Biochemist: The target is a nuclear transport factor 2 family protein from Dyadobacter, possibly just one domain of it.

Target sequence: MTDQEQIAEAEERLMTAVKAGDVNVVEALLDEEVQFIDEEGKVIPHSHDLDKYRAGRLLINNIDVCDKQISLIGNTAMVLVIDRIKGKCQGRRFEGRYLYMRVWKRKDTCWKISAASCAAVPVVEF

Starting minibinder: MDEEIKKAIESFKKLKEEFDPKINGPAANLAKAFEIALEFYEAAYKDLSPEEFERFKESARKTLGKFFELFEELLQ

Where is the site?

Structural biologist: Mostly on the target's strands and neighboring loops, facing binder helices 2 and 3. All the structures and binding changes here are computed, not measured.

Biochemist: Could A33→L, A37→S, S59→A and T63→V together boost the binder's affinity?

Structural biologist: No, they are predicted to reduce it. In the starting design, A37 rests against target M78, while S59 and T63 hydrogen-bond to target S71 and Q69. Removing those hydroxyls may hurt, but the mutant has no reliable pose to inspect.

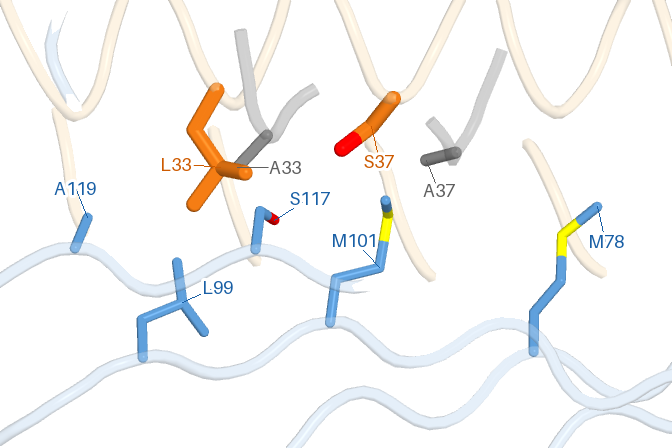
A33→L and A37→S near target M78, L99 and M101, with old side chains gray, new ones orange and target residues blue. Each close-up shows one of several predicted models, with close polar atoms joined by dashes; some don't hold up in repeat predictions, and the text doesn't count them.

Biochemist: Is the mutant with N29→V, A37→S, K62→R and F71→W worth pursuing?

Structural biologist: No, it is expected to bind worse. Binder N29 hydrogen-bonds to the backbone of target E39 and G41, which a valine side chain cannot do. With placement uncertain, that is only a possible cause.

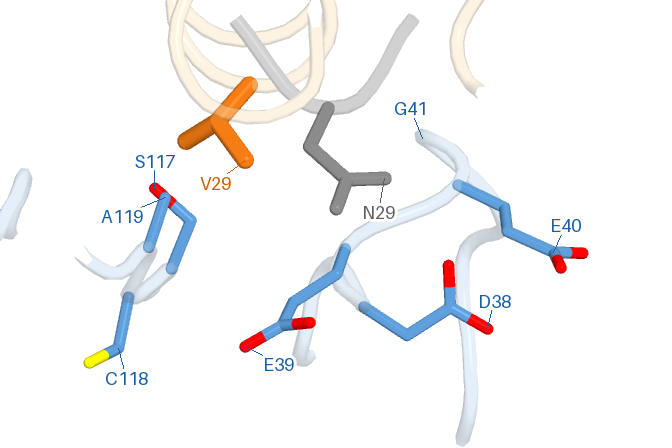
N29→V beside target E39 and G41.

Biochemist: Do N29→I, I36→A, F40→V and E73→D sacrifice binding strength?

Structural biologist: Yes, predicted strength falls, and no clear pose emerges. Binder F40 lies across target S71, I73 and T76 through M78, a patch probably too broad for valine. Shortening binder E73 could also strain its salt bridge with target R97.

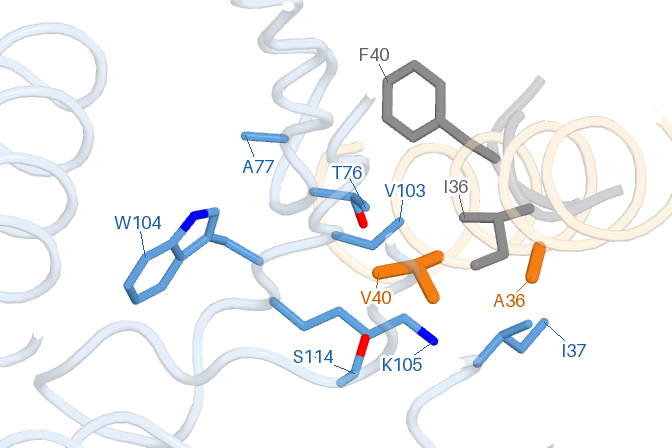
F40→V and I36→A overlaid on the earlier pose, near target I37, T76 and V103.

Biochemist: Up, down or flat after N29→Q, F56→Q, L70→V and E73→L?

Structural biologist: Up, in the prediction, making this the running best. Binder Q29 trades asparagine's hydrogen bonds for the backbone of target I37, D38 and C118, and also packs against A119. Binder Q56 keeps contact with target I73 and bonds to the L72 backbone. The longer amide at 29 and new amide at 56 may outweigh the losses: binder V70 gives up target I82, and binder L73 the salt bridge.

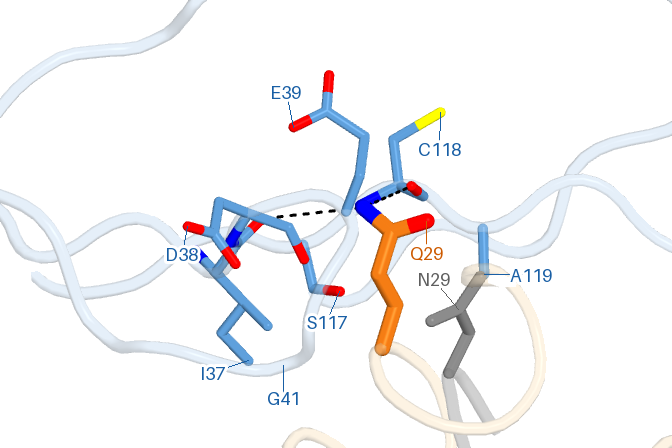
N29→Q among target I37, D38 and C118.

Biochemist: Could adding P26→E, A33→M, S59→N and F67→I raise affinity?

Structural biologist: Yes, the predicted gain is large, and all four carry forward. Binder A33 packs only on target M101, whereas flexible methionine also reaches L99 and S117, plausibly filling spare space. Binder Q29 gains a hydrogen bond to target S117. Binder N59 loses serine's bond to target S71, I67 stays on target L80, and E26 only grazes the target. No substitution is tested alone, so credit stays shared.

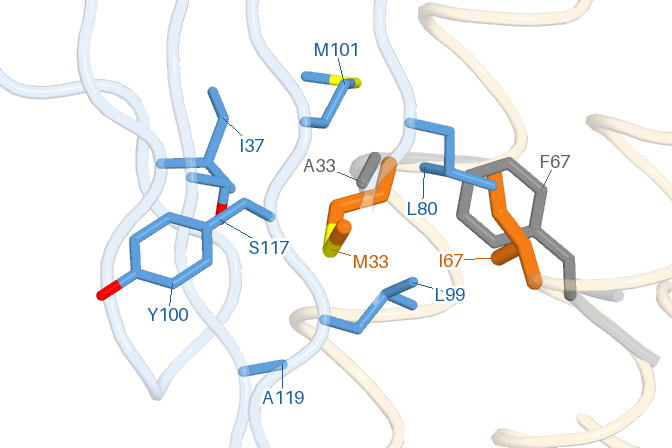
A33→M and F67→I with target L80, L99, M101 and S117.

Biochemist: Is Q29→S with F40→N worth pursuing?

Structural biologist: No, modelled binding is far worse. Serine falls back to the backbone of target E39 and G41, seemingly too short for glutamine's partners. Binder N40 hydrogen-bonds to target K105 but abandons the ring's whole patch.

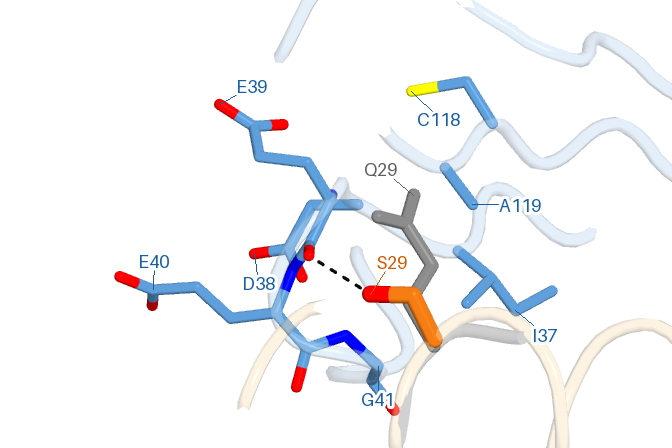
Q29→S near target I37, E39, G41 and C118.

Biochemist: Do A37→R, A44→M, E52→I and L74→K cost strength?

Structural biologist: Yes, a great deal is predicted to go, and the pose is unresolved. The two binder alanines sit by target M78 and I73, where long side chains may not fit. Lysine also puts charge where binder L74 meets target P122.

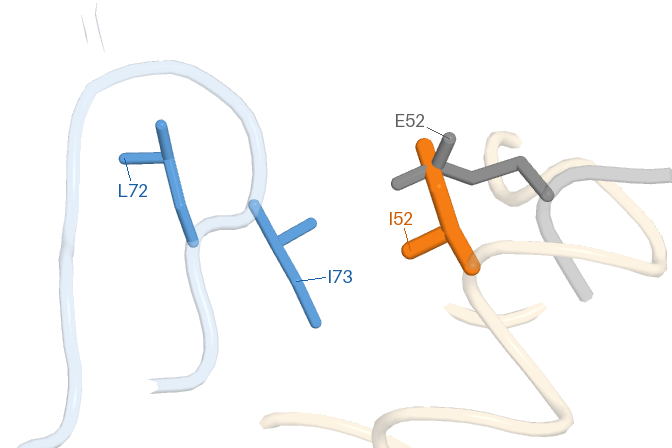
E52→I overlaid on the earlier pose, beside target L72 and I73.

Biochemist: Which way does binding move with Q29→N and L73→E?

Structural biologist: Sharply down, by prediction. Both restore starting residues. Asparagine keeps hydrogen bonds to target S117 and C118 but loses I37. Glutamate gives up leucine's packing on target P122 and V124 without recovering the R97 salt bridge. Either loss could matter.

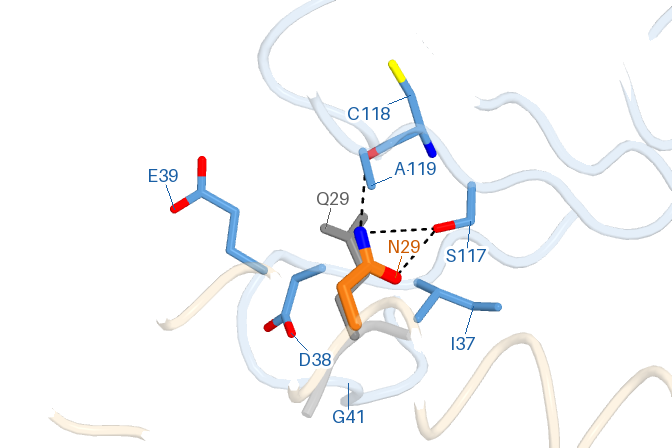
Q29→N with target I37, S117 and C118.

Biochemist: Could A28→Q and L74→R tighten binding?

Structural biologist: No, it is expected to stay about level, so the running best stands. Binder position 28 only skims target E40 and G41 either way. Arginine keeps leucine's contact with target P122 and adds a hydrogen bond to the A120 backbone, with no evident benefit.

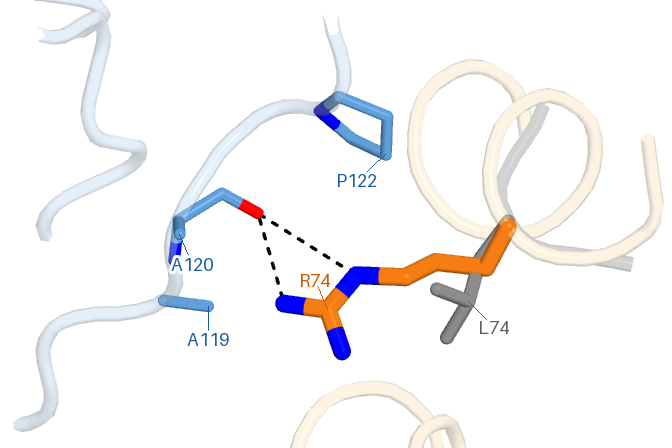
L74→R beside target A120 and P122.

Biochemist: Is the combination of G25→F, Y41→E, N59→S and L73→F worth pursuing?

Structural biologist: No, it is predicted to bind much worse. Binder Y41 packs against target S71 and I73 and hydrogen-bonds to S71, so glutamate would replace a contacting ring with a charge. Without a dependable pose, the cause stays open.

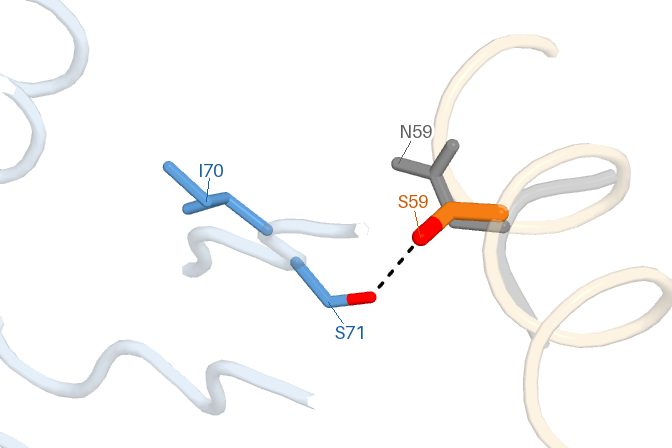
N59→S near target I70 and S71.

Biochemist: Do A28→E, A37→F, Q56→L and K62→Q sacrifice strength?

Structural biologist: Yes, heavily in the prediction, with no convincing placement. Phenylalanine at binder 37 may crowd target M78, and leucine cannot make binder Q56's side-chain hydrogen bond to the target L72 backbone.

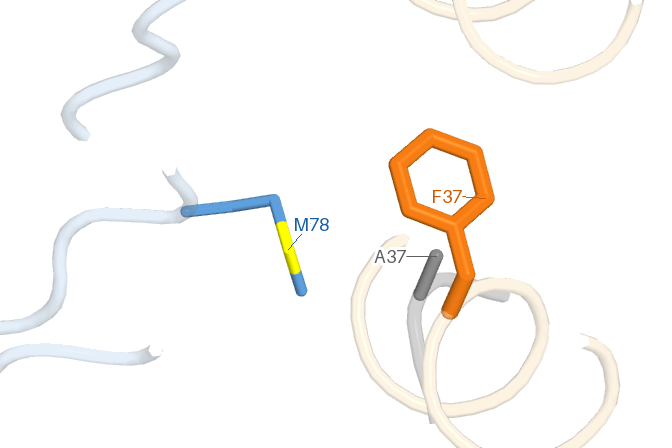
A37→F overlaid on the earlier pose, beside target M78.

Biochemist: Up, down or flat with Q29→Y, M33→T, F40→L and Q56→M?

Structural biologist: Far down, as computed. This removes two hydrogen-bonding amides and shrinks the side chains covering target M101 and M78. The pose is too uncertain to separate their effects.

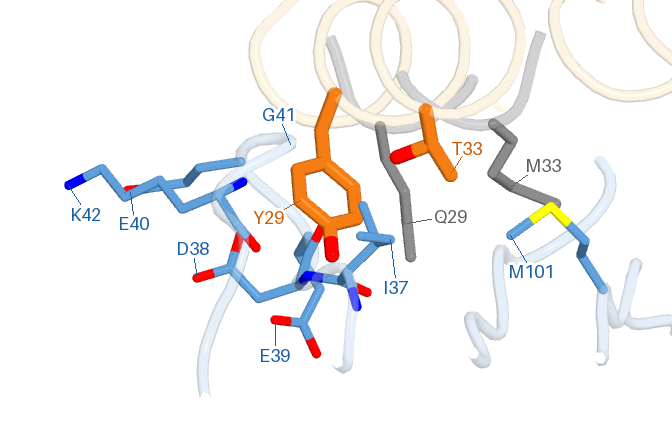
Q29→Y and M33→T overlaid on the earlier pose, near target I37, E39 and M101.

Biochemist: Could I36→L with F40→N improve affinity?

Structural biologist: No, a large drop is predicted. Leucine keeps isoleucine's contacts with target I37 and M101, while asparagine again swaps broad packing for a bond to target K105. That points to the missing ring as the likelier cause.

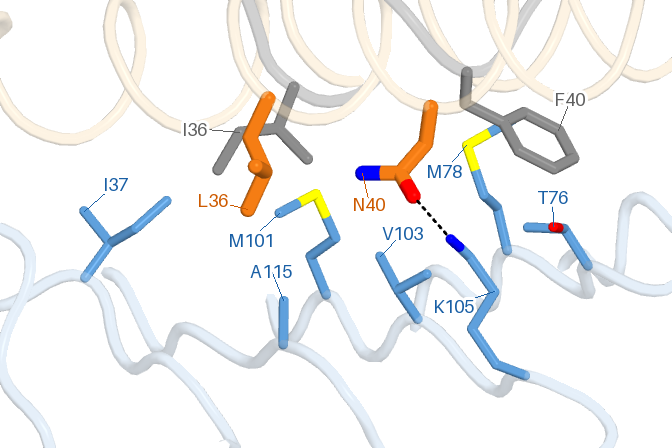
F40→N and I36→L with target I37, M78, M101 and K105.

Biochemist: Is D47→E with A60→L worth pursuing?

Structural biologist: Yes, it is predicted to bind better and becomes the running best. Neither old residue holds a steady contact, but binder E47 now reaches target I73, and binder L60 reaches target S71. Binder N59 gains a hydrogen bond to the target I70 backbone, although binder Y41 lets go of S71. The extra length appears to extend coverage of this strand.

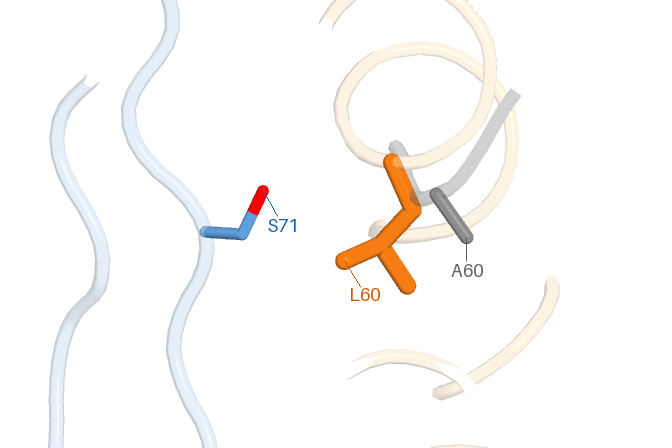
A60→L beside target S71.

Biochemist: Do F34→A, A43→K, L64→P and L73→K give up strength?

Structural biologist: Yes, the modelled loss is large. Binder K73 leaves target P122 for a salt bridge with D67, while binder K66 loses its own bridge there. Binder positions 34 and 64 make no steady target contact, but a cavity and a mid-helix proline could destabilize the fold.

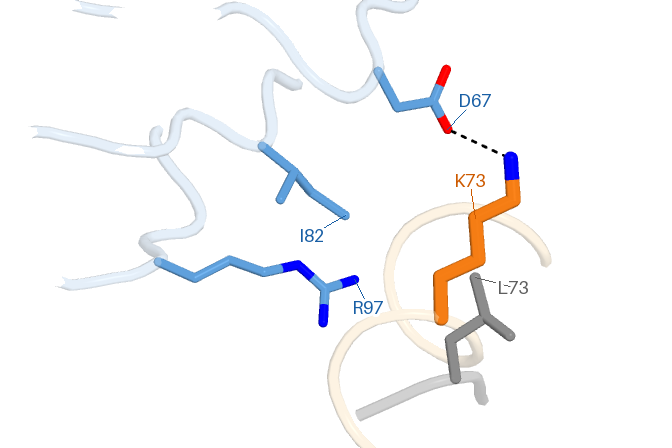
L73→K near target D67, I82 and R97, with the old binder overlaid on the new pose.

Biochemist: Up, down or flat for L30→V, F40→Y, E47→Q and L74→F?

Structural biologist: Predicted to be far down. Tyrosine keeps much of the ring's packing and adds hydrogen bonds to the backbone of target S71 and T76 through M78. Binder Q47 loses target I73, while V30 gains target L99 and F74 stays on target P122. Burying a hydroxyl may be costly, but the contacts don't readily explain so large a drop.

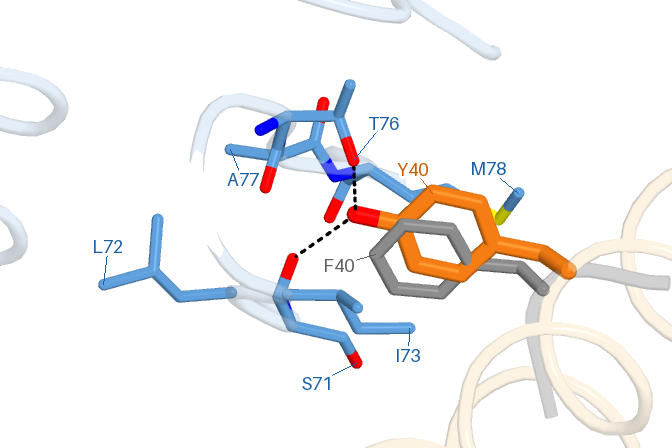
F40→Y among target S71, I73, T76 and M78.

Biochemist: Could N24→E, E26→S, Q56→M and L64→E strengthen binding?

Structural biologist: No, it is expected to weaken greatly. Methionine loses glutamine's hydrogen bond to the target L72 backbone, and binder N59 and L60 also lose their contacts along that strand. The other substituted positions make little or no contact, though charge at binder 64 might disturb helix packing.

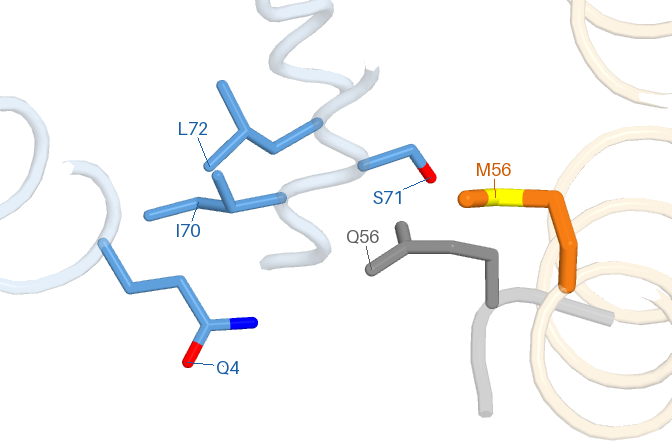
Q56→M near target I70, S71 and L72.

Biochemist: Is the mutant with G25→H, E26→R, F40→I and Q56→V worth pursuing?

Structural biologist: No, predicted binding is worse. Binder H25 touches target E40, and R26 bonds to the target A120 backbone. But binder I40 covers only target M78 and V103, and V56 lacks the bond to target L72, losses that probably outweigh those gains.

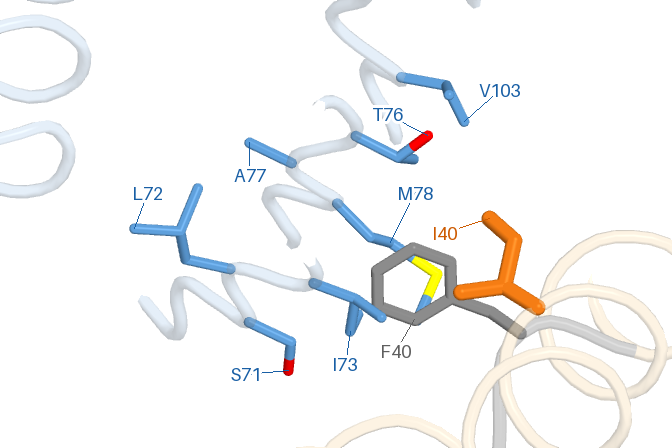
F40→I with target I73, M78 and V103.

Biochemist: Which design comes out best overall?

Structural biologist: The one carrying P26→E, N29→Q, A33→M, D47→E, F56→Q, S59→N, A60→L, F67→I, L70→V and E73→L. It is predicted to bind far better than the start, with a confidently modelled interface.

Final sequence: MDEEIKKAIESFKKLKEEFDPKINGEAAQLAKMFEIALEFYEAAYKELSPEEFERQKENLRKTLGKIFEVFELLLQ

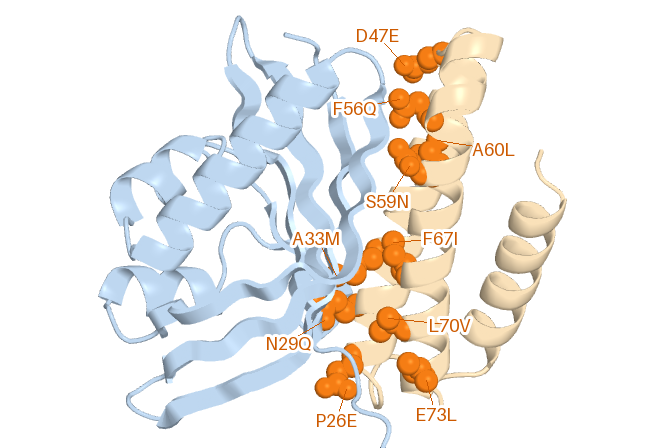
The final complex, with the target pale blue, the binder pale orange and side chains that differ from the start as orange spheres.

Biochemist: So what does this target want from a binder?

Structural biologist: The predictions favor nonpolar cover for its strands: phenylalanine at binder 40 over target I73 and M78, methionine at 33 over target L99 and M101, and aliphatic residues at binder 36, 67, 70 and 73. They also favor amides that reach its backbone, with binder Q29 at target I37, D38 and C118, Q56 at L72, and N59 at I70. Binder E47 and L60 extend the contact, and K66 pairs with target D67.

They disfavor replacing binder F40, Q29 or Q56, adding bulk at 37, putting charge at 73, and placing proline or charge at 64. Since substitutions always come in groups, these preferences remain inferences.